# Fitting a nanobody to acylphosphatase

On the acylphosphatase from Branchiostoma, a stretch of helix, loop and strand places aromatic side chains among acidic and basic ones. Such a site poses a chemical problem: a binder gains by covering nonpolar surface, but must compensate any polar groups that it cuts off from water.

Target sequence: MRYKYVGGLSTLLLCLLMGLTASKDQPPEEQQCVAMPNLVSVEYEIHGNVQGVFFRAYTEEQASRLGLVGWVRNTRRGTVDGVVQGRREQVKQMKQWLEFTGSPMSRIERATFRNEKDISKLDFDRFKITY

Starting nanobody (VHH): QVQLVESGGGSAQPGGSLRLSCAVSGSLFSNNYMGWFRQAPGKQRELVARIRVRGDITNYADSVKGRFTISRDNGWNTVYLQSNSLKPEDSAVYYCNVNKLLPSDDTKYNYWGQGTQVTVSS

In silico complex, binder last:
Amino acid sequence: MRYKYVGGLSTLLLCLLMGLTASKDQPPEEQQCVAMPNLVSVEYEIHGNVQGVFFRAYTEEQASRLGLVGWVRNTRRGTVDGVVQGRREQVKQMKQWLEFTGSPMSRIERATFRNEKDISKLDFDRFKITY
Amino acid sequence: QVQLVESGGGSAQPGGSLRLSCAVSGSLFSNNYMGWFRQAPGKQRELVARIRVRGDITNYADSVKGRFTISRDNGWNTVYLQSNSLKPEDSAVYYCNVNKLLPSDDTKYNYWGQGTQVTVSS
């Protein structure tokens, strides 16, 4: 197998394989690599033992670590809610963290995710705790 | 309502094995996951292994791949975690989990057991 023949096929195949994600965003019809970021916005509300356990501080840290923006607050209902925005894969990781992990002393019993949508630009410059 | 009861925890030597069991009562739907999470003191709770009721699709944490195996009985009344080649860093409280998504809602529900301690001596 010679480089001249394999190199051309490998480049074409890599673009096709990278474009085979059929379920998460608008599928590219062509073999071209997409230059634009795939940004997502989602609203969340987390129920359980989630107040008084540093949940907001850990949420801010986790979101910042993932390069996400938005906000988090305690509610009068005893829940934690907010908005998170960023690249699709990182938002997916954040949703998993919010659903299953949280702060060490928390117990997450219910997670609601609403208004999940693709966005063209971020609406926030950082992730912060609001009150 | 789903109720979960863990058993099979205890002490082990490094390299040893334990089999954790989770008795499940209540209804399961095909799109639910069942699984095991663990939490060491002062640490965040982490996924160990999970299995999707529909299709028996499994996922493992990188730290346990090749050592731990999740399985279930035919009726989904019991979910097991076979934990082989145990290491001191596997010491934690292990929680059984059922994750349920309502068909018409974006809300995901977690049901947790009370936990069972696994201690691997150093």
């Amino acid at each position: 197998m010679r480089y001249k023949y394999v190199g051309g096929l490998s480049t074409l195949l890599l673009c096709l394989l990278m474009g085979l994600t059929a379920s998460k965003d608008q599928p590219p019809e062509e073999q071209q690599c997409v230059a634009m970021p795939n940004l997502v916005s989602v609203e969340y509300e987390i129920h359980g033992n989630v107040q008084g356990v540093f949940f907001r501080a850990y949420t801010e840290e986790q979101a910042s670590r993932l390069g996400l923006v938005g906000w988090v607050r305690n509610t009068r209902r005893g829940t934690v809610d907010g908005v998170v925005q960023g690249r699709r894969e990182q938002v997916k990781q954040m949703k998993q963290w919010l659903e299953f992990t949280g702060s060490p002393m928390s117990r997450i019993e219910r997670a609601t995710f609403r208004n999940e949508k693709d966005i063209s630009k971020l609406d926030f410059d950082r992730f912060k705790i609001t009150y | 309502q789903v109720q979960l009861v863990e058993s099979g925890g205890g002490s082990a030597q490094p390299g040893g094995s334990l089999r954790l069991s989770c008795a499940v009562s209540g209804s399961l739907f095909s799109n639910n996951y069942m699984g095991w999470f663990r939490q060491a003191p002062g640490k965040q709770r982490e996924l160990v292994a999970r299995i999707r009721v529909r299709g028996d699709i499994t996922n493992y944490a990188d730290s346990v791949k090749g050592r731990f195996t999740i399985s279930r009985d035919n009726g989904w009344n019991t979910v097991y975690l076979q934990s082989n080649s145990l290491k001191p860093e596997d010491s934690a409280v292990y929680y059984c989990n059922v994750n349920k998504l309502l068909p018409s809602d974006d809300t995901k529900y977690n049901y947790w057991g009370q936990g069972t301690q696994v201690t691997v001596s150093s």

All structures and effects on binding described here came from computation rather than experiment. Residues are numbered sequentially along each chain, not by an antibody scheme. Each mutant carried one replacement in the template, meaning the best design so far.

## Mutant 1: T107L

Binder Thr107, in CDR3, was replaced by leucine. Its contacts were unknown because the starting design could not be placed reliably on the target. Predicted affinity was reduced, and the template was kept. The mutant's placement was also uncertain, so no contact explained the loss.

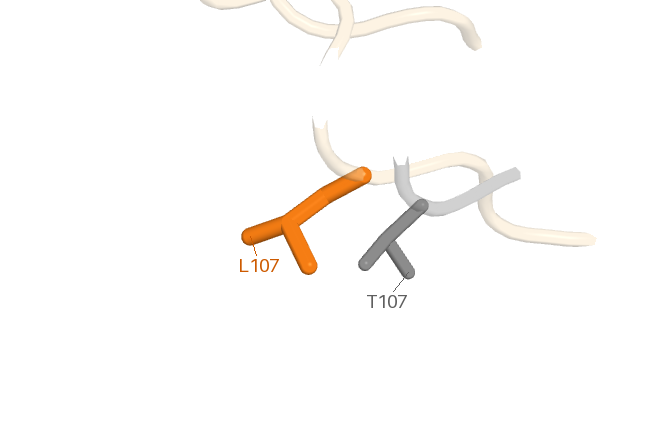
T107L, with the old binder laid onto the new pose and no target residue near enough to draw; close-ups show the old side chain in gray, the new in orange and target residues in blue. The close-ups each come from a single predicted structure, whose polar contacts are dashed; the text counts only contacts that most of the models share.

## Mutant 2: Y109H

Binder Tyr109, another CDR3 residue without assignable partners, became histidine. Essentially no change in binding was computed, and tyrosine stayed. The histidine lay against target Arg110, an arrangement that suits a flat ring but brought no evident advantage.

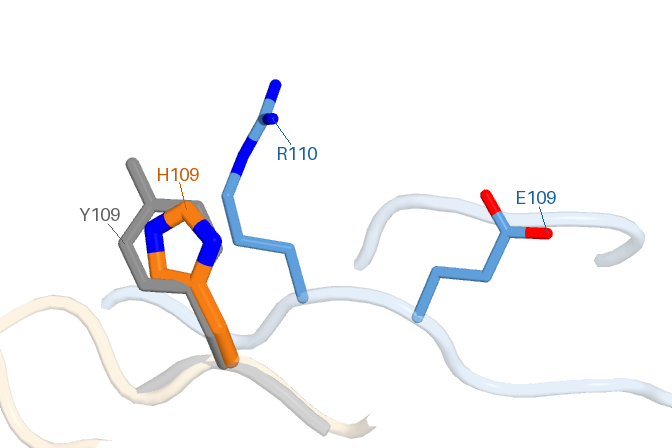
Y109H beside target Glu109 and Arg110.

## Mutant 3: N99V

Valine replaced binder Asn99 in CDR3, whose contacts were likewise undefined. The modelled interface was worse than the template's, so asparagine remained. No dependable pose emerged, leaving the loss of a hydrogen-bonding amide as only a possible cause.

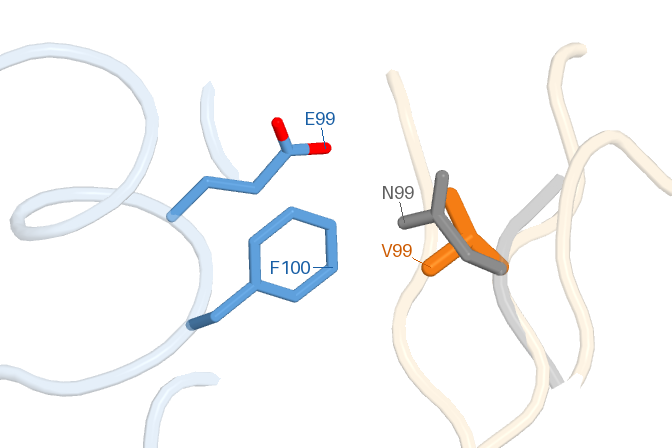
N99V with target Glu99 and Phe100.

## Mutant 4: N110Y

Binder Asn110 in CDR3, with no established partners, was exchanged for the much larger tyrosine. This was predicted to weaken binding and was discarded. Without a reliable complex, the effect of added bulk could not be separated from that of losing the amide.

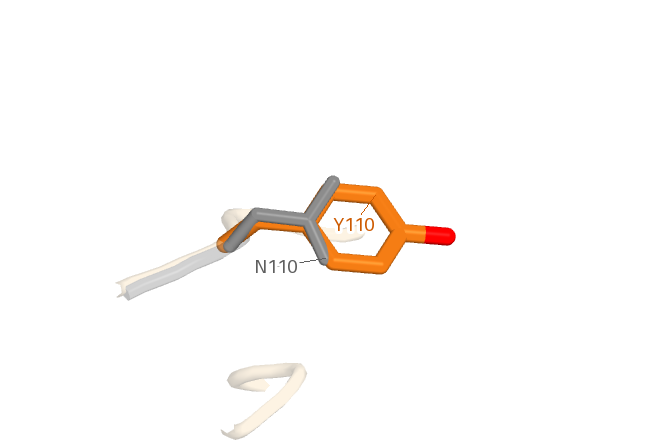
N110Y, with the old binder laid onto the new pose and no target residue close enough to show.

## Mutant 5: N110I

The same binder Asn110, its contacts still unknown, became isoleucine. This mutant underperformed the template in the prediction and was dropped. Its position on the target was unresolved, but losses with both an aromatic and a branched aliphatic residue suggested a preference for the small polar amide.

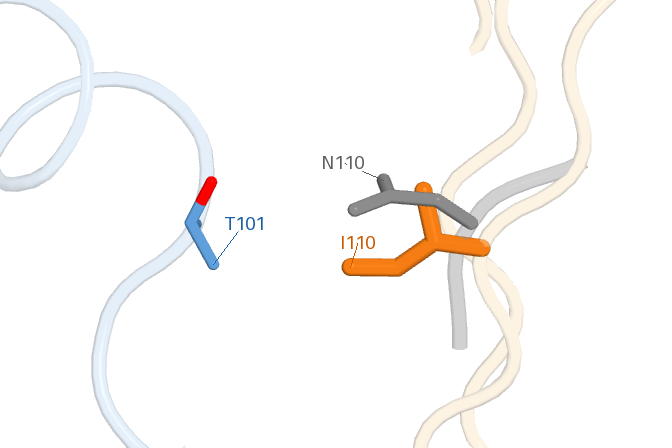
N110I near target Thr101, with the old binder laid onto the new pose.

## Mutant 6: D105T

Binder Asp105 in CDR3, also without known contacts, was replaced by neutral threonine. The replacement was predicted to benefit binding, and this mutant became the template.

The binder could now be placed on the target, yet its Thr105 made no persistent contact there. Direct interactions therefore did not explain the gain. Removing a charge or adding a beta-branched side chain may have altered the loop's preferred shape.

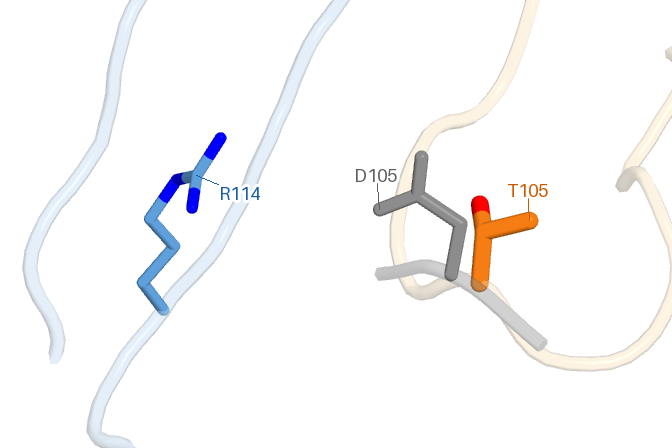
D105T with target Arg114.

## Mutant 7: N97D

Binder Asn97, at the base of CDR3, only grazed target Phe100 before it was changed to aspartate. Predicted affinity fell sharply, and the D105T template was retained. The mutant had no well-defined pose. Because the two side chains are nearly the same size, the likelier causes were the new negative charge or the loss of a hydrogen-bond donor.

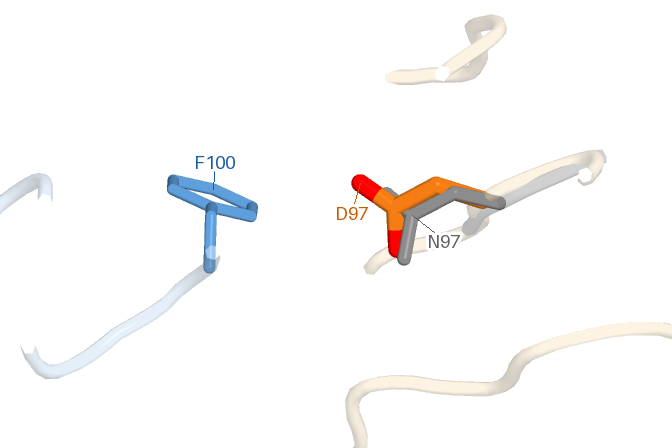
N97D near target Phe100, with the mutant laid onto the template's pose.

## Mutant 8: N110G

Glycine replaced binder Asn110. In the current template, this asparagine hydrogen-bonded to the backbone of target Glu99, rested against target Phe100 and Glu109, and shared a backbone-to-backbone hydrogen bond with the latter.

A large decrease in binding was computed, so asparagine was kept. The mutant could not be positioned with confidence. Glycine probably gave up both the side-chain bond and the packing while loosening the backbone. Together with the tyrosine and isoleucine results, this pointed to a need for asparagine's particular size and polarity.

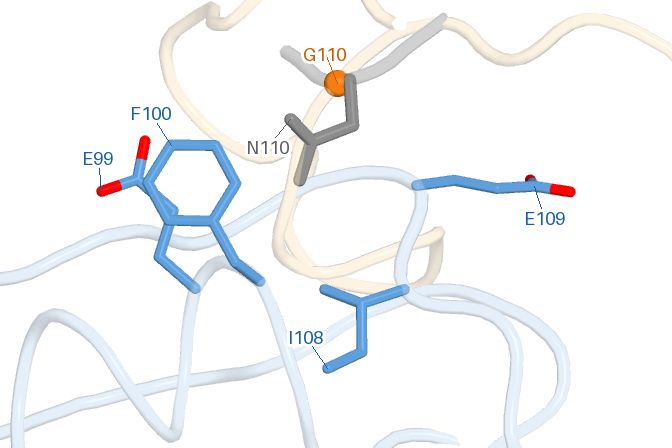
N110G laid onto the template's pose, with target Glu99, Phe100, Ile108 and Glu109.

## Mutant 9: Y109S

Binder Tyr109, which lay against target Arg110, was shortened to serine. The modelled interface was far worse than the template's, and the replacement was rejected. No trustworthy pose remained. Serine retains a hydroxyl but lacks the ring, suggesting that a broad surface against the arginine was what mattered.

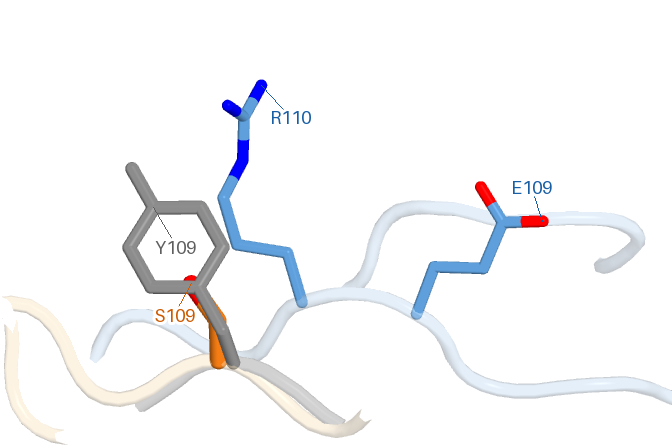
Y109S laid onto the template's pose, with target Glu109 and Arg110.

## Mutant 10: T107L

Leucine was tried again at binder Thr107, now in the D105T template, where the threonine touched target Arg110 and hydrogen-bonded to target Thr112. It was predicted to weaken binding greatly, so threonine stayed. The mutant's contacts were unresolved, but a leucine side chain cannot form hydrogen bonds. The missing hydroxyl, or the extra bulk, could account for the losses in both backgrounds.

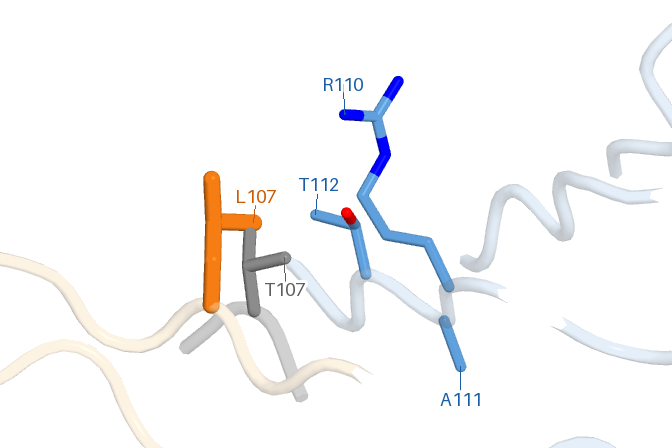
T107L laid onto the template's pose, with target Arg110, Ala111 and Thr112.

## Mutant 11: Y109N

Binder Tyr109, the partner of target Arg110, was next changed to asparagine. In the model, this mutant fell far short of the template and was set aside. It too lacked a settled pose. As with serine, a small polar group apparently could not stand in for the ring.

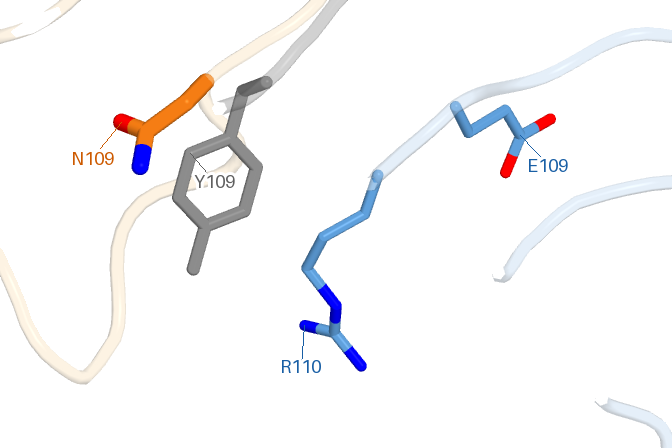
Y109N laid onto the template's pose, with target Glu109 and Arg110.

## Mutant 12: R50V

Binder Arg50 in CDR2, which made only glancing contact with target Phe100, became valine. This was predicted to be highly detrimental to binding, and arginine was retained. The complex was no longer reliably defined. So slight a contact did not explain so large a loss; the arginine may have supported the binder's own structure or its charge balance.

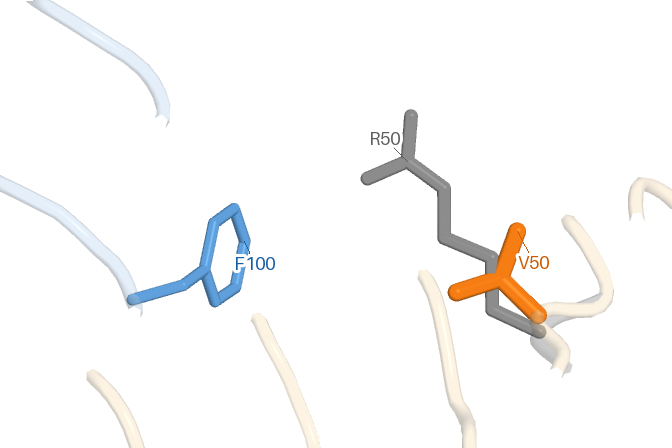
R50V laid onto the template's pose, with target Phe100.

## Mutant 13: K108S

Serine replaced binder Lys108 in CDR3. The lysine lay against target Glu99 and formed a salt bridge with it, while its backbone hydrogen-bonded to that of target Ala111. Predicted affinity improved greatly, and K108S joined D105T in the template.

Binder Ser108 preserved the backbone bond and engaged target Glu99 through a hydrogen bond. A salt bridge is not automatically the better interaction, since it requires partly dehydrating two charges and, with lysine, restraining a long flexible chain. Serine may have satisfied the same glutamate at lower cost.

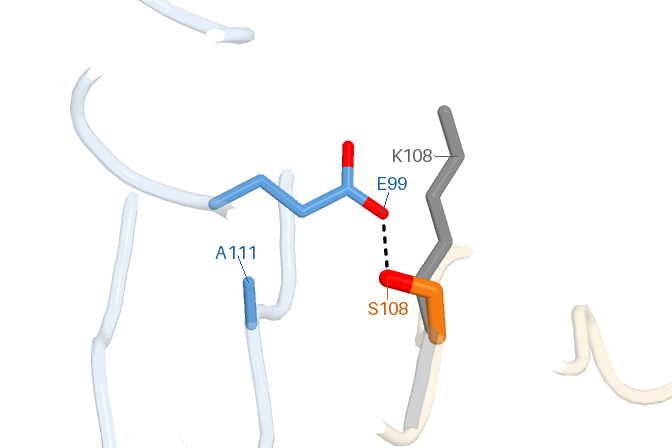
K108S with target Glu99 and Ala111.

## Mutant 14: D106G

Binder Asp106 in CDR3, whose backbone hydrogen-bonded to that of target Phe113, became glycine. An increase in binding was computed, and D106G was added to the template.

Glycine made the same bond, so the contacts alone offered no explanation. Its conformational freedom may have eased the loop's turn, or removing a carboxylate with no steady target partner may have helped. Unlike binder Asn110, this residue had no side-chain contact with the target to lose.

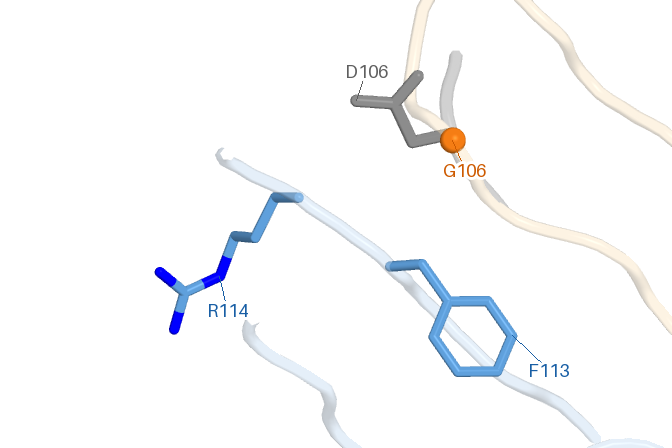
D106G with target Phe113 and Arg114.

## Mutant 15: Y109F

Binder Tyr109, still resting on target Arg110, was replaced by phenylalanine, removing only the hydroxyl. The modelled interface was about equal to the template's, and tyrosine was kept. Phenylalanine contacted the same arginine. This supported the ring as the useful feature, consistent with the serine and asparagine losses and with histidine's neutral result in the starting design.

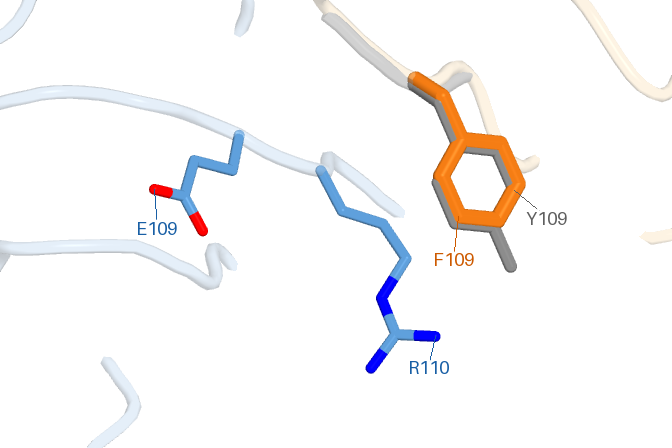
Y109F with target Glu109 and Arg110.

## Mutant 16: N31D

Binder Asn31 in CDR1, which had no lasting contact with the target, became aspartate. This was predicted to leave binding about unchanged, and the template stood. The aspartate found no steady partner either. The same exchange had been costly at binder position 97, so its tolerance here probably reflected a location outside the interface.

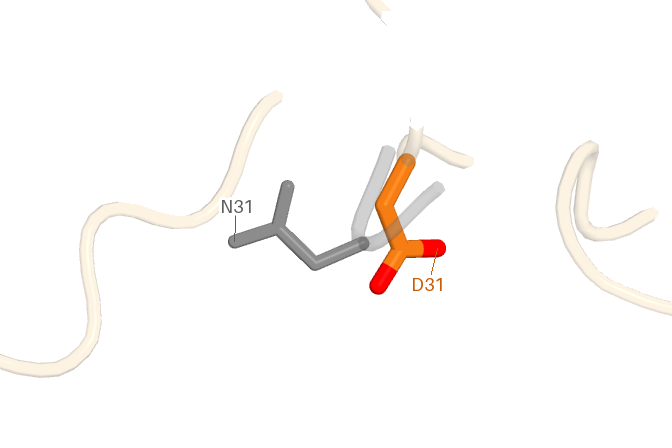
N31D, with no target residue near enough to draw.

## The resulting design

The best design carried D105T+D106G+K108S and was predicted to bind far better than the starting nanobody, with a confidently modelled interface.

Final sequence: QVQLVESGGGSAQPGGSLRLSCAVSGSLFSNNYMGWFRQAPGKQRELVARIRVRGDITNYADSVKGRFTISRDNGWNTVYLQSNSLKPEDSAVYYCNVNKLLPSTGTSYNYWGQGTQVTVSS

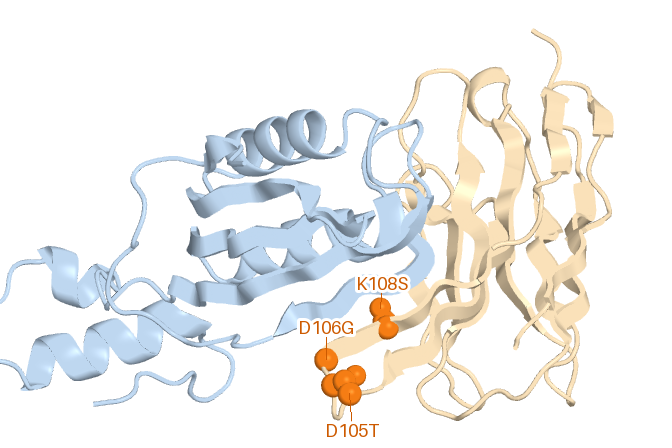
The whole final complex, with the target in pale blue, the binder in pale orange and the side chains that differ from the start as orange spheres.

## What this target wants from a binder

The predictions favored a CDR3 running alongside the target's strand, with the backbones of binder Gly106, Ser108 and Asn110 hydrogen-bonded to those of target Phe113, Ala111 and Glu109, respectively. Along this binder segment, they favored threonine at 107 to bond with target Thr112, serine at 108 to meet target Glu99, and an aromatic ring at 109 against target Arg110. Asparagine was preferred at binder position 110, where it finally reached the backbones of target Glu99 and Ile108. At binder positions 105 and 106, threonine and glycine were preferred to aspartate, for less certain reasons.

Binder Asn99 added a hydrogen bond to target Glu99 and contact with target Phe100. The framework also took part, although its contributions were not tested by replacement. Binder Phe37 met target Phe100, and binder Trp112 engaged target Arg107 and Ile108. Between them, binder Gln39, Gln44 and Arg45 hydrogen-bonded to target Trp97, Thr101 and Pro104.

Within the binder, the predictions argued against leucine at 107, small polar residues at 109, valine at 99 and every replacement tried at 110. They also strongly disfavored aspartate at 97 and valine at 50, even though the original residues there made little contact with the target.